# Fitting a minibinder to a DUF3997 protein

The target is a DUF3997 domain-containing protein from Sphingobacteriaceae.

Target sequence: MNVLRWMCFCYLFITYSCSTSDYLHDLGDDYILISESNANQFISGPNDTTGNGLIPCTVERFEYDNAYIIAKQKDNPDCLPREDYASKEVKYWIIHKEKQVVYGPFDWETFMRKRDELGVSLSIGK

The starting design is a 64-residue minibinder: SEEERVERFRRFFEKNKDQIFRIMGEPEKVLKLLKVLAQSFGLEPGSPAFEELAREGMEAFLAQ

Predicted complex (target, then binder):
């Protein structure tokens, strides 16, 4: 039936117009941000073999330069697995890319102290 | 379900494969990332679906 095909075609247009934007962002030295959506994104790298991420879902903000990555992250119950969220606290992370060292999770005050100790020039807001 | 997880993987991969290939560049790094991605979508390492998706991704990389 032409009418039925036309109605199905309209449904396809509606569903496609609601599609989300997913992407990858190269952070250098084989570190990568993997984003299915703003609510489901994590940072992977050379020592991530499990898909949970070196900085786990969800990364809310990040900054990087040639030496470091810093990130603000908060556990999101919509990430997989959903049952494995432990805290509603905001967590902060630092990665030294060349040394392949992950520092964190930190609260804000510990993050700021560690950033100063390492000499990291990057900043993100609380 | 596993079928929904496979579909989500394939949709993500088809949209992003050119960037994955450019960023990683080398077969070993591409394979590692494909396995990380499959696990991030909840696929069990070593399962038939996991191995099939990793193989499909590598075949696409090597065919370019």
């Amino acid at each position: 039936m032409n009418v039925l095909r036309w109605m199905c075609f309209c449904y396809l247009f509606i569903t496609y117009s609601c599609s989300t934007s997913d992407y990858l962002h190269d952070l250098g030295d084989d570190y990568i941000l993997i984003s299915e959506s703003n609510a489901n994104q994590f940072i992977s790298g050379p020592n991530d073999t499990t898909g949970n991420g070196l900085i786990p879902c969800t990364v809310e903000r990040f900054e990087y330069d040639n030496a470091y990555i810093i990130a603000k992250q908060k556990d999101n119950p919509d990430c997989l697995p959903r049952e494995d969220y432990a805290s509603k606290e905001v967590k902060y992370w630092i990665i030294h890319k060349e040394k392949q060292v992950v520092y964190g999770p930190f609260d804000w005050e510990t993050f700021m102290r560690k950033r100063d100790e390492l000499g990291v020039s990057l900043s993100i807001g609380k | 379900s596993e079928e929904e997880r496979v579909e989500r993987f394939r949709r993500f991969f088809e949209k992003n494969k050119d960037q994955i290939f450019r960023i990683m560049g080398e077969p070993e790094k591409v394979l590692k990332l494909l396995k990380v991605l499959a696990q991030s979508f909840g696929l069990e390492p070593g399962s038939p679906a996991f191995e099939e998706l990793a193989r499909e991704g590598m075949e696409a990389f090597l065919a370019q």

The target site combines hydrophobic strand residues (Leu24, Ile32, Ile34, Phe42), several acidic side chains and a loop running from Gly45 to Gly51. The binder meets it with helices 1 and 2.

All structures and outcomes here are computed, with no experiment behind them. Each binder mutant is compared with the parent sequence, the best design up to that point.

## Mutant 1

Is Asp18 to Glu neutral for binding?

Result: No, it is predicted to be highly detrimental. Asp18, in helix 1, has no lasting contact, whereas the longer Glu meets target Pro81 with the binder docked differently. The contacts do not explain so large an effect.

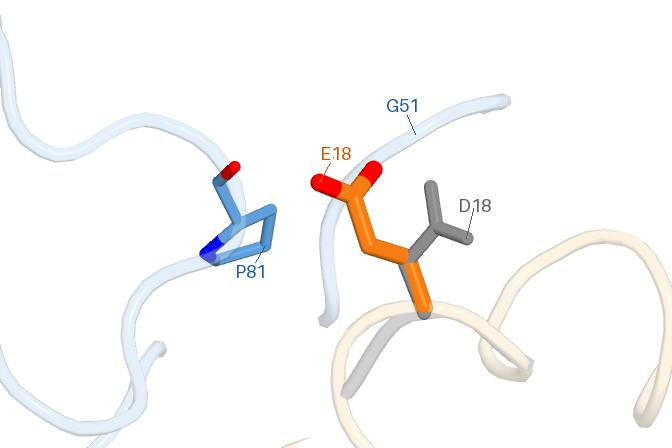
Asp18 (gray) to Glu (orange) near target Gly51 and Pro81 (blue), with the old binder overlaid on the new pose. Here and below, any dashes link polar atoms that lie close in one sampled model; the text goes by what most predictions agree on, which may be fewer bonds.

## Mutant 2

Do Arg8 to Gln, Lys15 to His and Lys32 to Gln make a better or a worse binder?

Result: A worse binder, by prediction. Position 8 loses its salt bridge to target Glu36, and position 32 its hydrogen bonds to the backbone of target Gly45 and Asp48. Position 15 stays unengaged. Removing three positive charges probably suits this acidic site poorly, though no one mutation can be blamed.

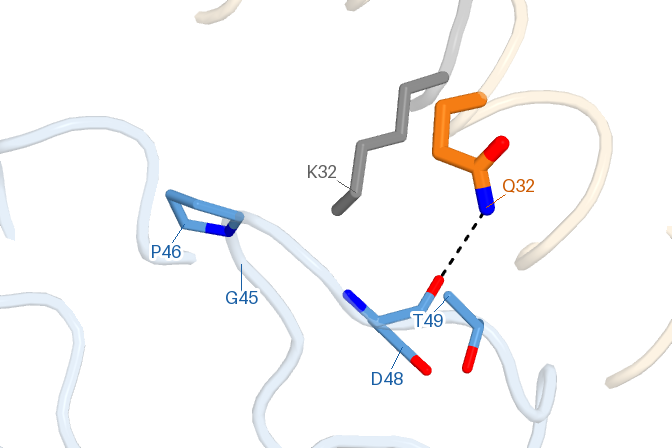
Lys32 to Gln beside target Gly45, Pro46, Asp48 and Thr49.

## Mutant 3

True or false: Ile20 to Phe changes binding very little.

Result: False; modelled binding deteriorates sharply. Both side chains reach target Leu24 from helix 1, but the binder shifts and its Leu37 leaves target Ile34. The ring may be too bulky here.

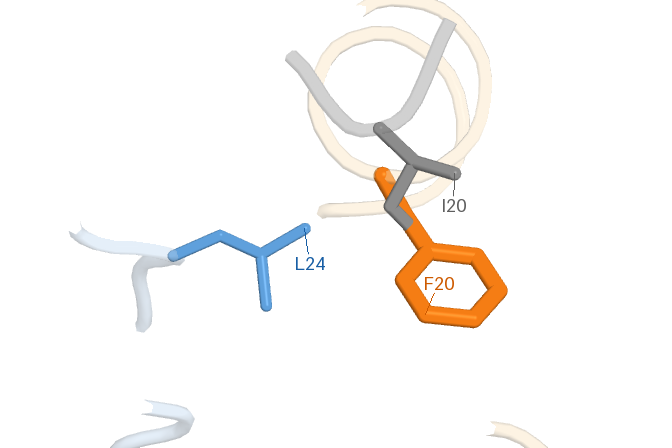
Ile20 to Phe beside target Leu24.

## Mutant 4

Gain, loss or no change from Ile23 to Asn?

Result: A large predicted loss. Ile23, in helix 1, rests against target Asp26 and Ile32; with Asn, the binder cannot be placed reliably. A polar amide is probably a poor partner for target Ile32.

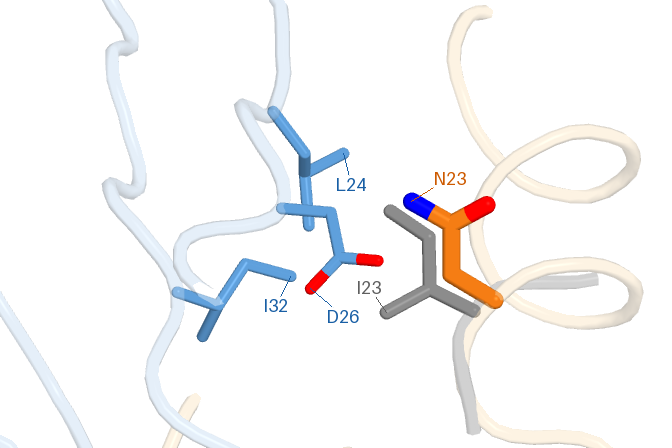
Ile23 to Asn, overlaid on the parent's pose, with target Leu24, Asp26 and Ile32.

## Mutant 5

Is Lys15 to Asp a neutral change?

Result: No, it is computed to be detrimental. Neither residue holds the target steadily, yet contacts vanish elsewhere, including binder Val36 against target Phe42. An acid on this part of helix 1 may be repelled by nearby target Asp22.

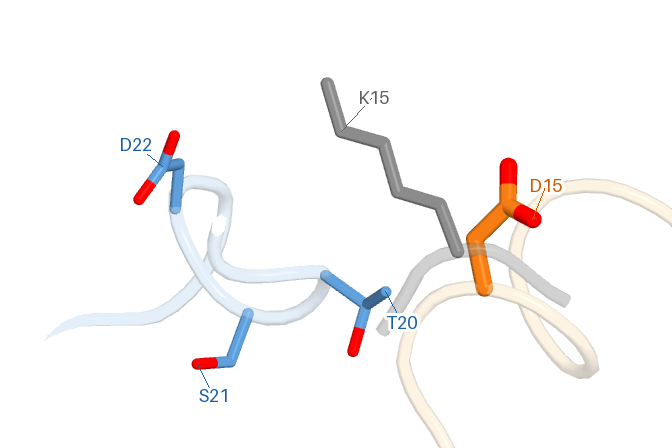
Lys15 to Asp near target Thr20, Ser21 and Asp22.

## Mutant 6

Does Phe12 to Leu give a better or a worse binder?

Result: A far worse binder in the prediction. Phe12, in helix 1, spans target Leu24 and Glu36. Leu only grazes target Ser44 and Gly45 in a different binding arrangement, suggesting that hydrophobicity alone cannot replace the broad ring.

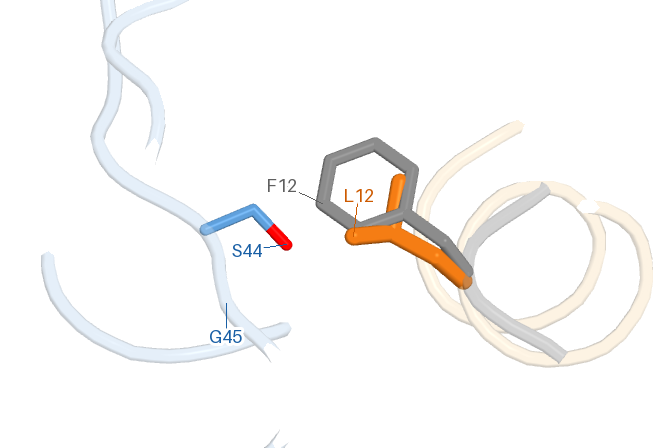
Phe12 to Leu near target Ser44 and Gly45, with the old binder overlaid on the new pose.

## Mutant 7

True or false: Arg8 to Val, Leu37 to Met and Ser40 to Asn together change binding very little.

Result: True, as modelled. Val8 touches target Glu36 without a salt bridge, while Met37 and Asn40 still meet target Ile34 and Phe42, respectively. Binder Gln39 lets go of the loop, but new contacts from binder Phe12 and Lys32 may compensate. The parent sequence stays.

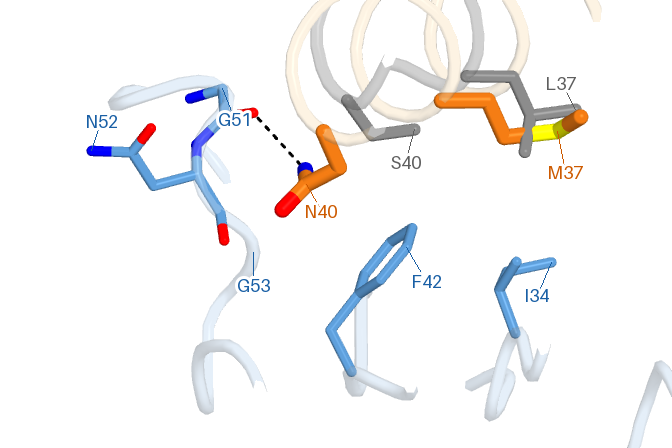
Ser40 to Asn and Leu37 to Met near target Ile34, Phe42 and Gly51.

## Mutant 8

Gain, loss or no change from Phe12 to Leu, Ile23 to Leu and Phe41 to Tyr?

Result: A large computed loss. The original residues cover target Leu24, Asp26, Ile32 and Glu36; the mutant finds no dependable placement. Leu12, damaging alone, could be sufficient cause.

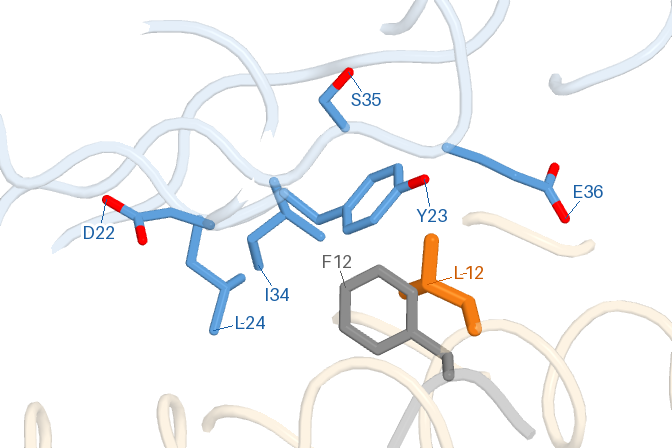
Phe12 to Leu near target Leu24, Ile34 and Glu36.

## Mutant 9

Is Lys29 to Tyr neutral as far as binding goes?

Result: No, it is expected to be very detrimental. Lys29, in helix 2, forms a salt bridge with target Asp30. Uncharged Tyr cannot, which may be why the docking becomes uncertain.

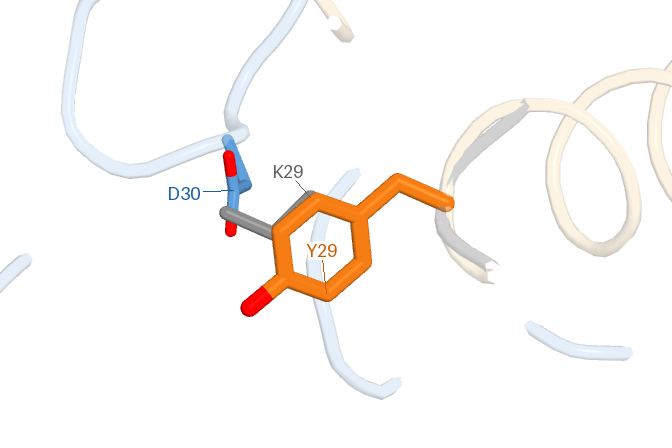
Lys29 to Tyr, overlaid on the parent's pose, beside target Asp30.

## Mutant 10

Does Gln19 to Glu turn this into a better or a worse binder?

Result: A better binder, by prediction. Gln19, in helix 1, touches target Leu24 and hydrogen-bonds to its backbone, whereas Glu makes no persistent contact. That leaves the gain unexplained. Glu19 enters the parent sequence.

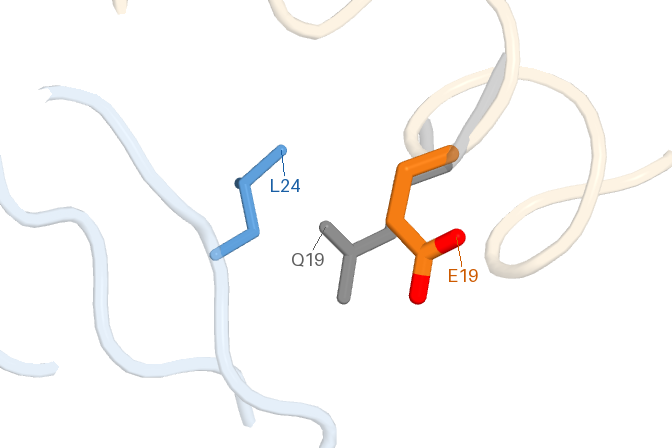
Gln19 to Glu near target Leu24.

## Mutant 11

True or false: Lys32 to Asp, Leu33 to Pro and Gln39 to His barely alter binding.

Result: False; predicted binding deteriorates greatly. In the parent, Lys32 and Gln39 hydrogen-bond to the target loop and Leu33 covers target Ile32. The mutant has no convincing fit. Proline may disrupt helix 2, although its effect is not isolated.

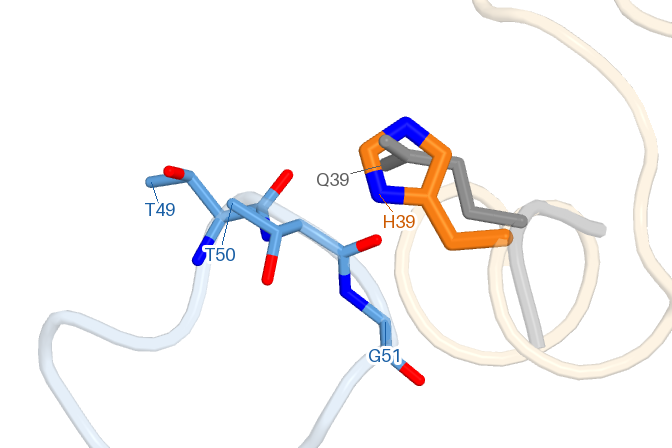
Gln39 to His, overlaid on the parent's pose, near target Thr49, Thr50 and Gly51.

## Mutant 12

Gain, loss or no change from Ile23 to His?

Result: A large modelled loss. Packing against target Asp26 and Ile32 gives way to an uncertain complex. As with Asn, a more polar side chain seems unable to replace this branched hydrocarbon.

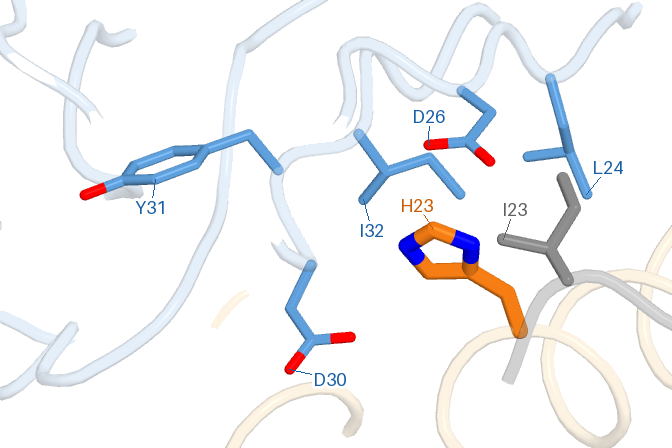
Ile23 to His near target Leu24, Asp26 and Ile32.

## Mutant 13

Are Arg8 to Glu, Glu19 to Ile and Leu33 to Tyr neutral together?

Result: No, they are predicted to be strongly detrimental. No trustworthy arrangement emerges. Glu8 may repel target Glu36, formerly a salt-bridge partner, and Tyr33 may crowd target Ile32 where Leu fits. The favorable Glu19 also disappears, so the causes cannot be separated.

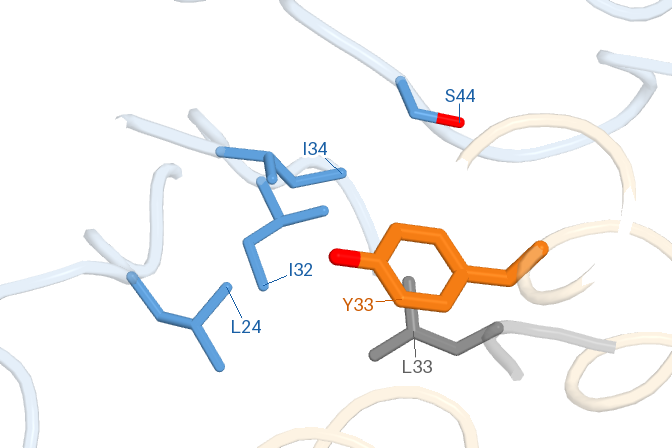
Leu33 to Tyr near target Leu24, Ile32, Ile34 and Ser44.

## Mutant 14

Would you expect a better or a worse binder from Lys15 to Arg?

Result: A better binder, as computed. In the current parent, Lys15 hydrogen-bonds to the backbone of target Ser21 and touches target Asp22. Arg instead forms a salt bridge with that Asp, plausibly because its long, forked side chain pairs well with a carboxylate. Arg15 is carried forward.

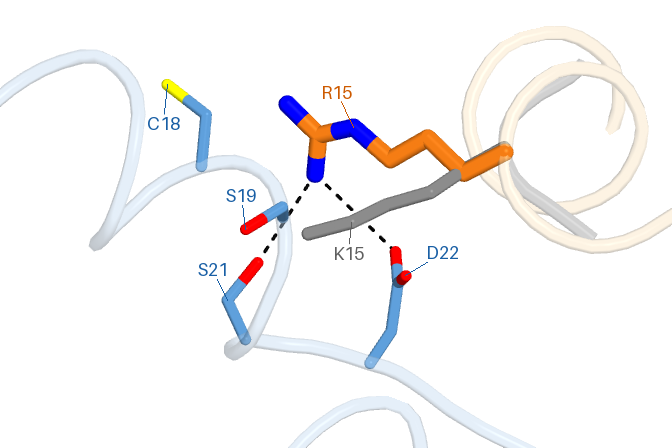
Lys15 to Arg near target Ser21 and Asp22.

## Mutant 15

True or false: Arg8 to Met, Phe12 to Gln and Leu33 to Phe leave binding much the same.

Result: False; modelled binding deteriorates severely. The salt bridge from position 8 disappears, Gln12 hydrogen-bonds to target Tyr23, and Phe33 trades target Ile32 for Tyr23, Leu24 and Ile34. The binder shifts, detaching its Ile23 and bringing its Glu19 near target Asp22, a likely repulsion.

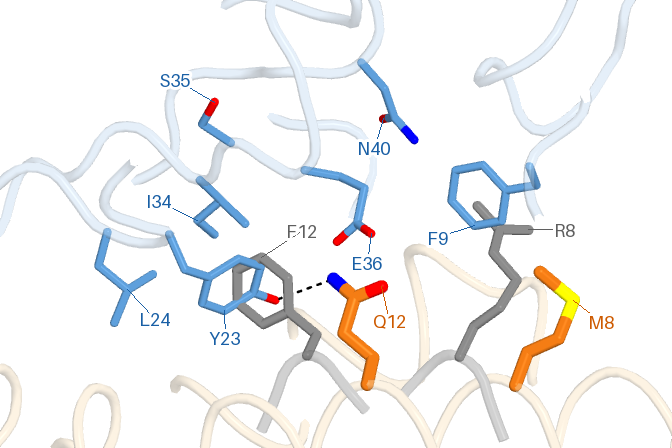
Phe12 to Gln and Arg8 to Met near target Tyr23, Leu24 and Glu36.

## Mutant 16

Gain, loss or no change from Asn16 to Trp?

Result: A large predicted loss. Asn16 tucks against target Tyr23 and Leu24 from helix 1. With Trp the binder's position is unresolved, perhaps because the indole lacks room.

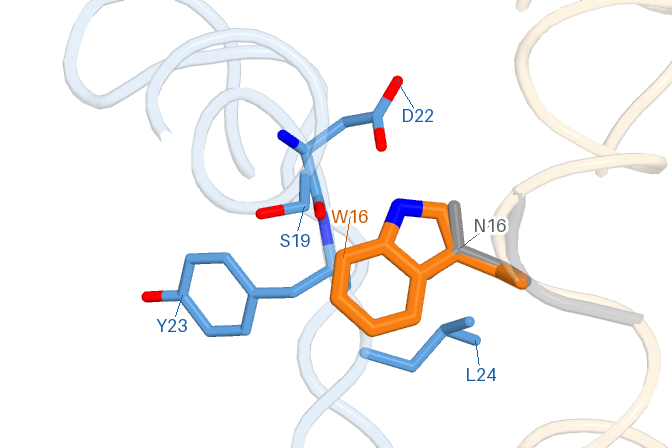
Asn16 to Trp, overlaid on the parent's pose, near target Tyr23 and Leu24.

## Mutant 17

Are Lys32 to His, Gln39 to Leu and Phe41 to Met neutral together?

Result: No, they are predicted to be beneficial. Along helix 2, His32 preserves the hydrogen bonds to the backbone of target Gly45 and Asp48. Leu39 loses the bond to target Thr49 but still lies against Thr50, and Met41 only brushes target Glu36, where Phe packs. No new contact explains the gain. All three join the parent sequence.

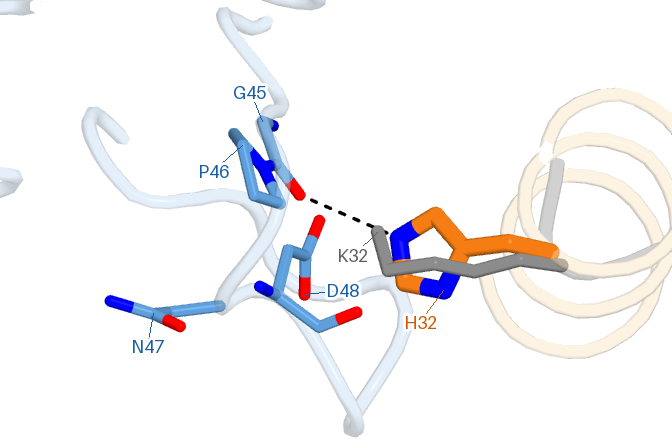
Lys32 to His beside target Gly45, Pro46, Asn47 and Asp48.

## Mutant 18

Does Phe12 to Ala make a better or a worse binder?

Result: A worse binder in the prediction. Phe12 now covers target Asp22, Leu24, Ile34 and Glu36, while Ala scarcely reaches target Tyr23 and Glu36. Binder Glu19 gains a hydrogen bond, but Arg15 loses its salt bridge, suggesting that the ring also helps position helix 1.

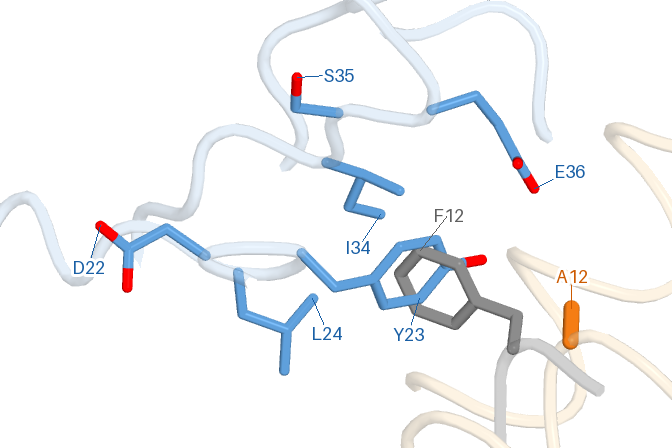
Phe12 to Ala near target Asp22, Leu24, Ile34 and Glu36.

## What does this target want from a binder?

The best design is mutant 17, predicted to bind far better than the start. It carries Lys15 to Arg, Gln19 to Glu, Lys32 to His, Gln39 to Leu and Phe41 to Met.

Final sequence: SEEERVERFRRFFERNKDEIFRIMGEPEKVLHLLKVLALSMGLEPGSPAFEELAREGMEAFLAQ

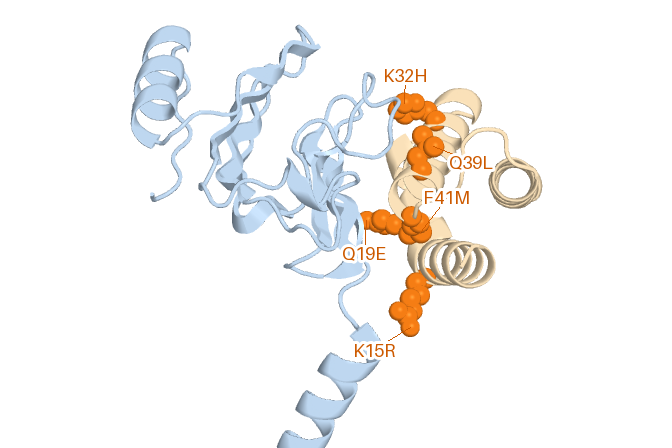
The final complex, with the target pale blue, the binder pale orange and the mutated side chains as orange spheres.

The predictions favor a hydrophobic binder face over the target's strands: aromatic Phe12 with aliphatic Ile20, Ile23, Leu33, Val36 and Leu37. Around it they favor positive charges, with binder Arg15 facing target Asp22 and binder Lys29 facing target Asp30. The salt bridge from binder Arg8 is dispensable in at least one combination.

The target loop appears to suit a hydrogen-bond donor, His or Lys, at binder position 32, and accepts Leu at 39. Glu is preferred to Gln at 19, for unclear reasons.

On the binder, the predictions argue against losing the ring at 12, an acid at 15, large aromatics at 16 or 20, polar residues at 23 and removing the charge at 29.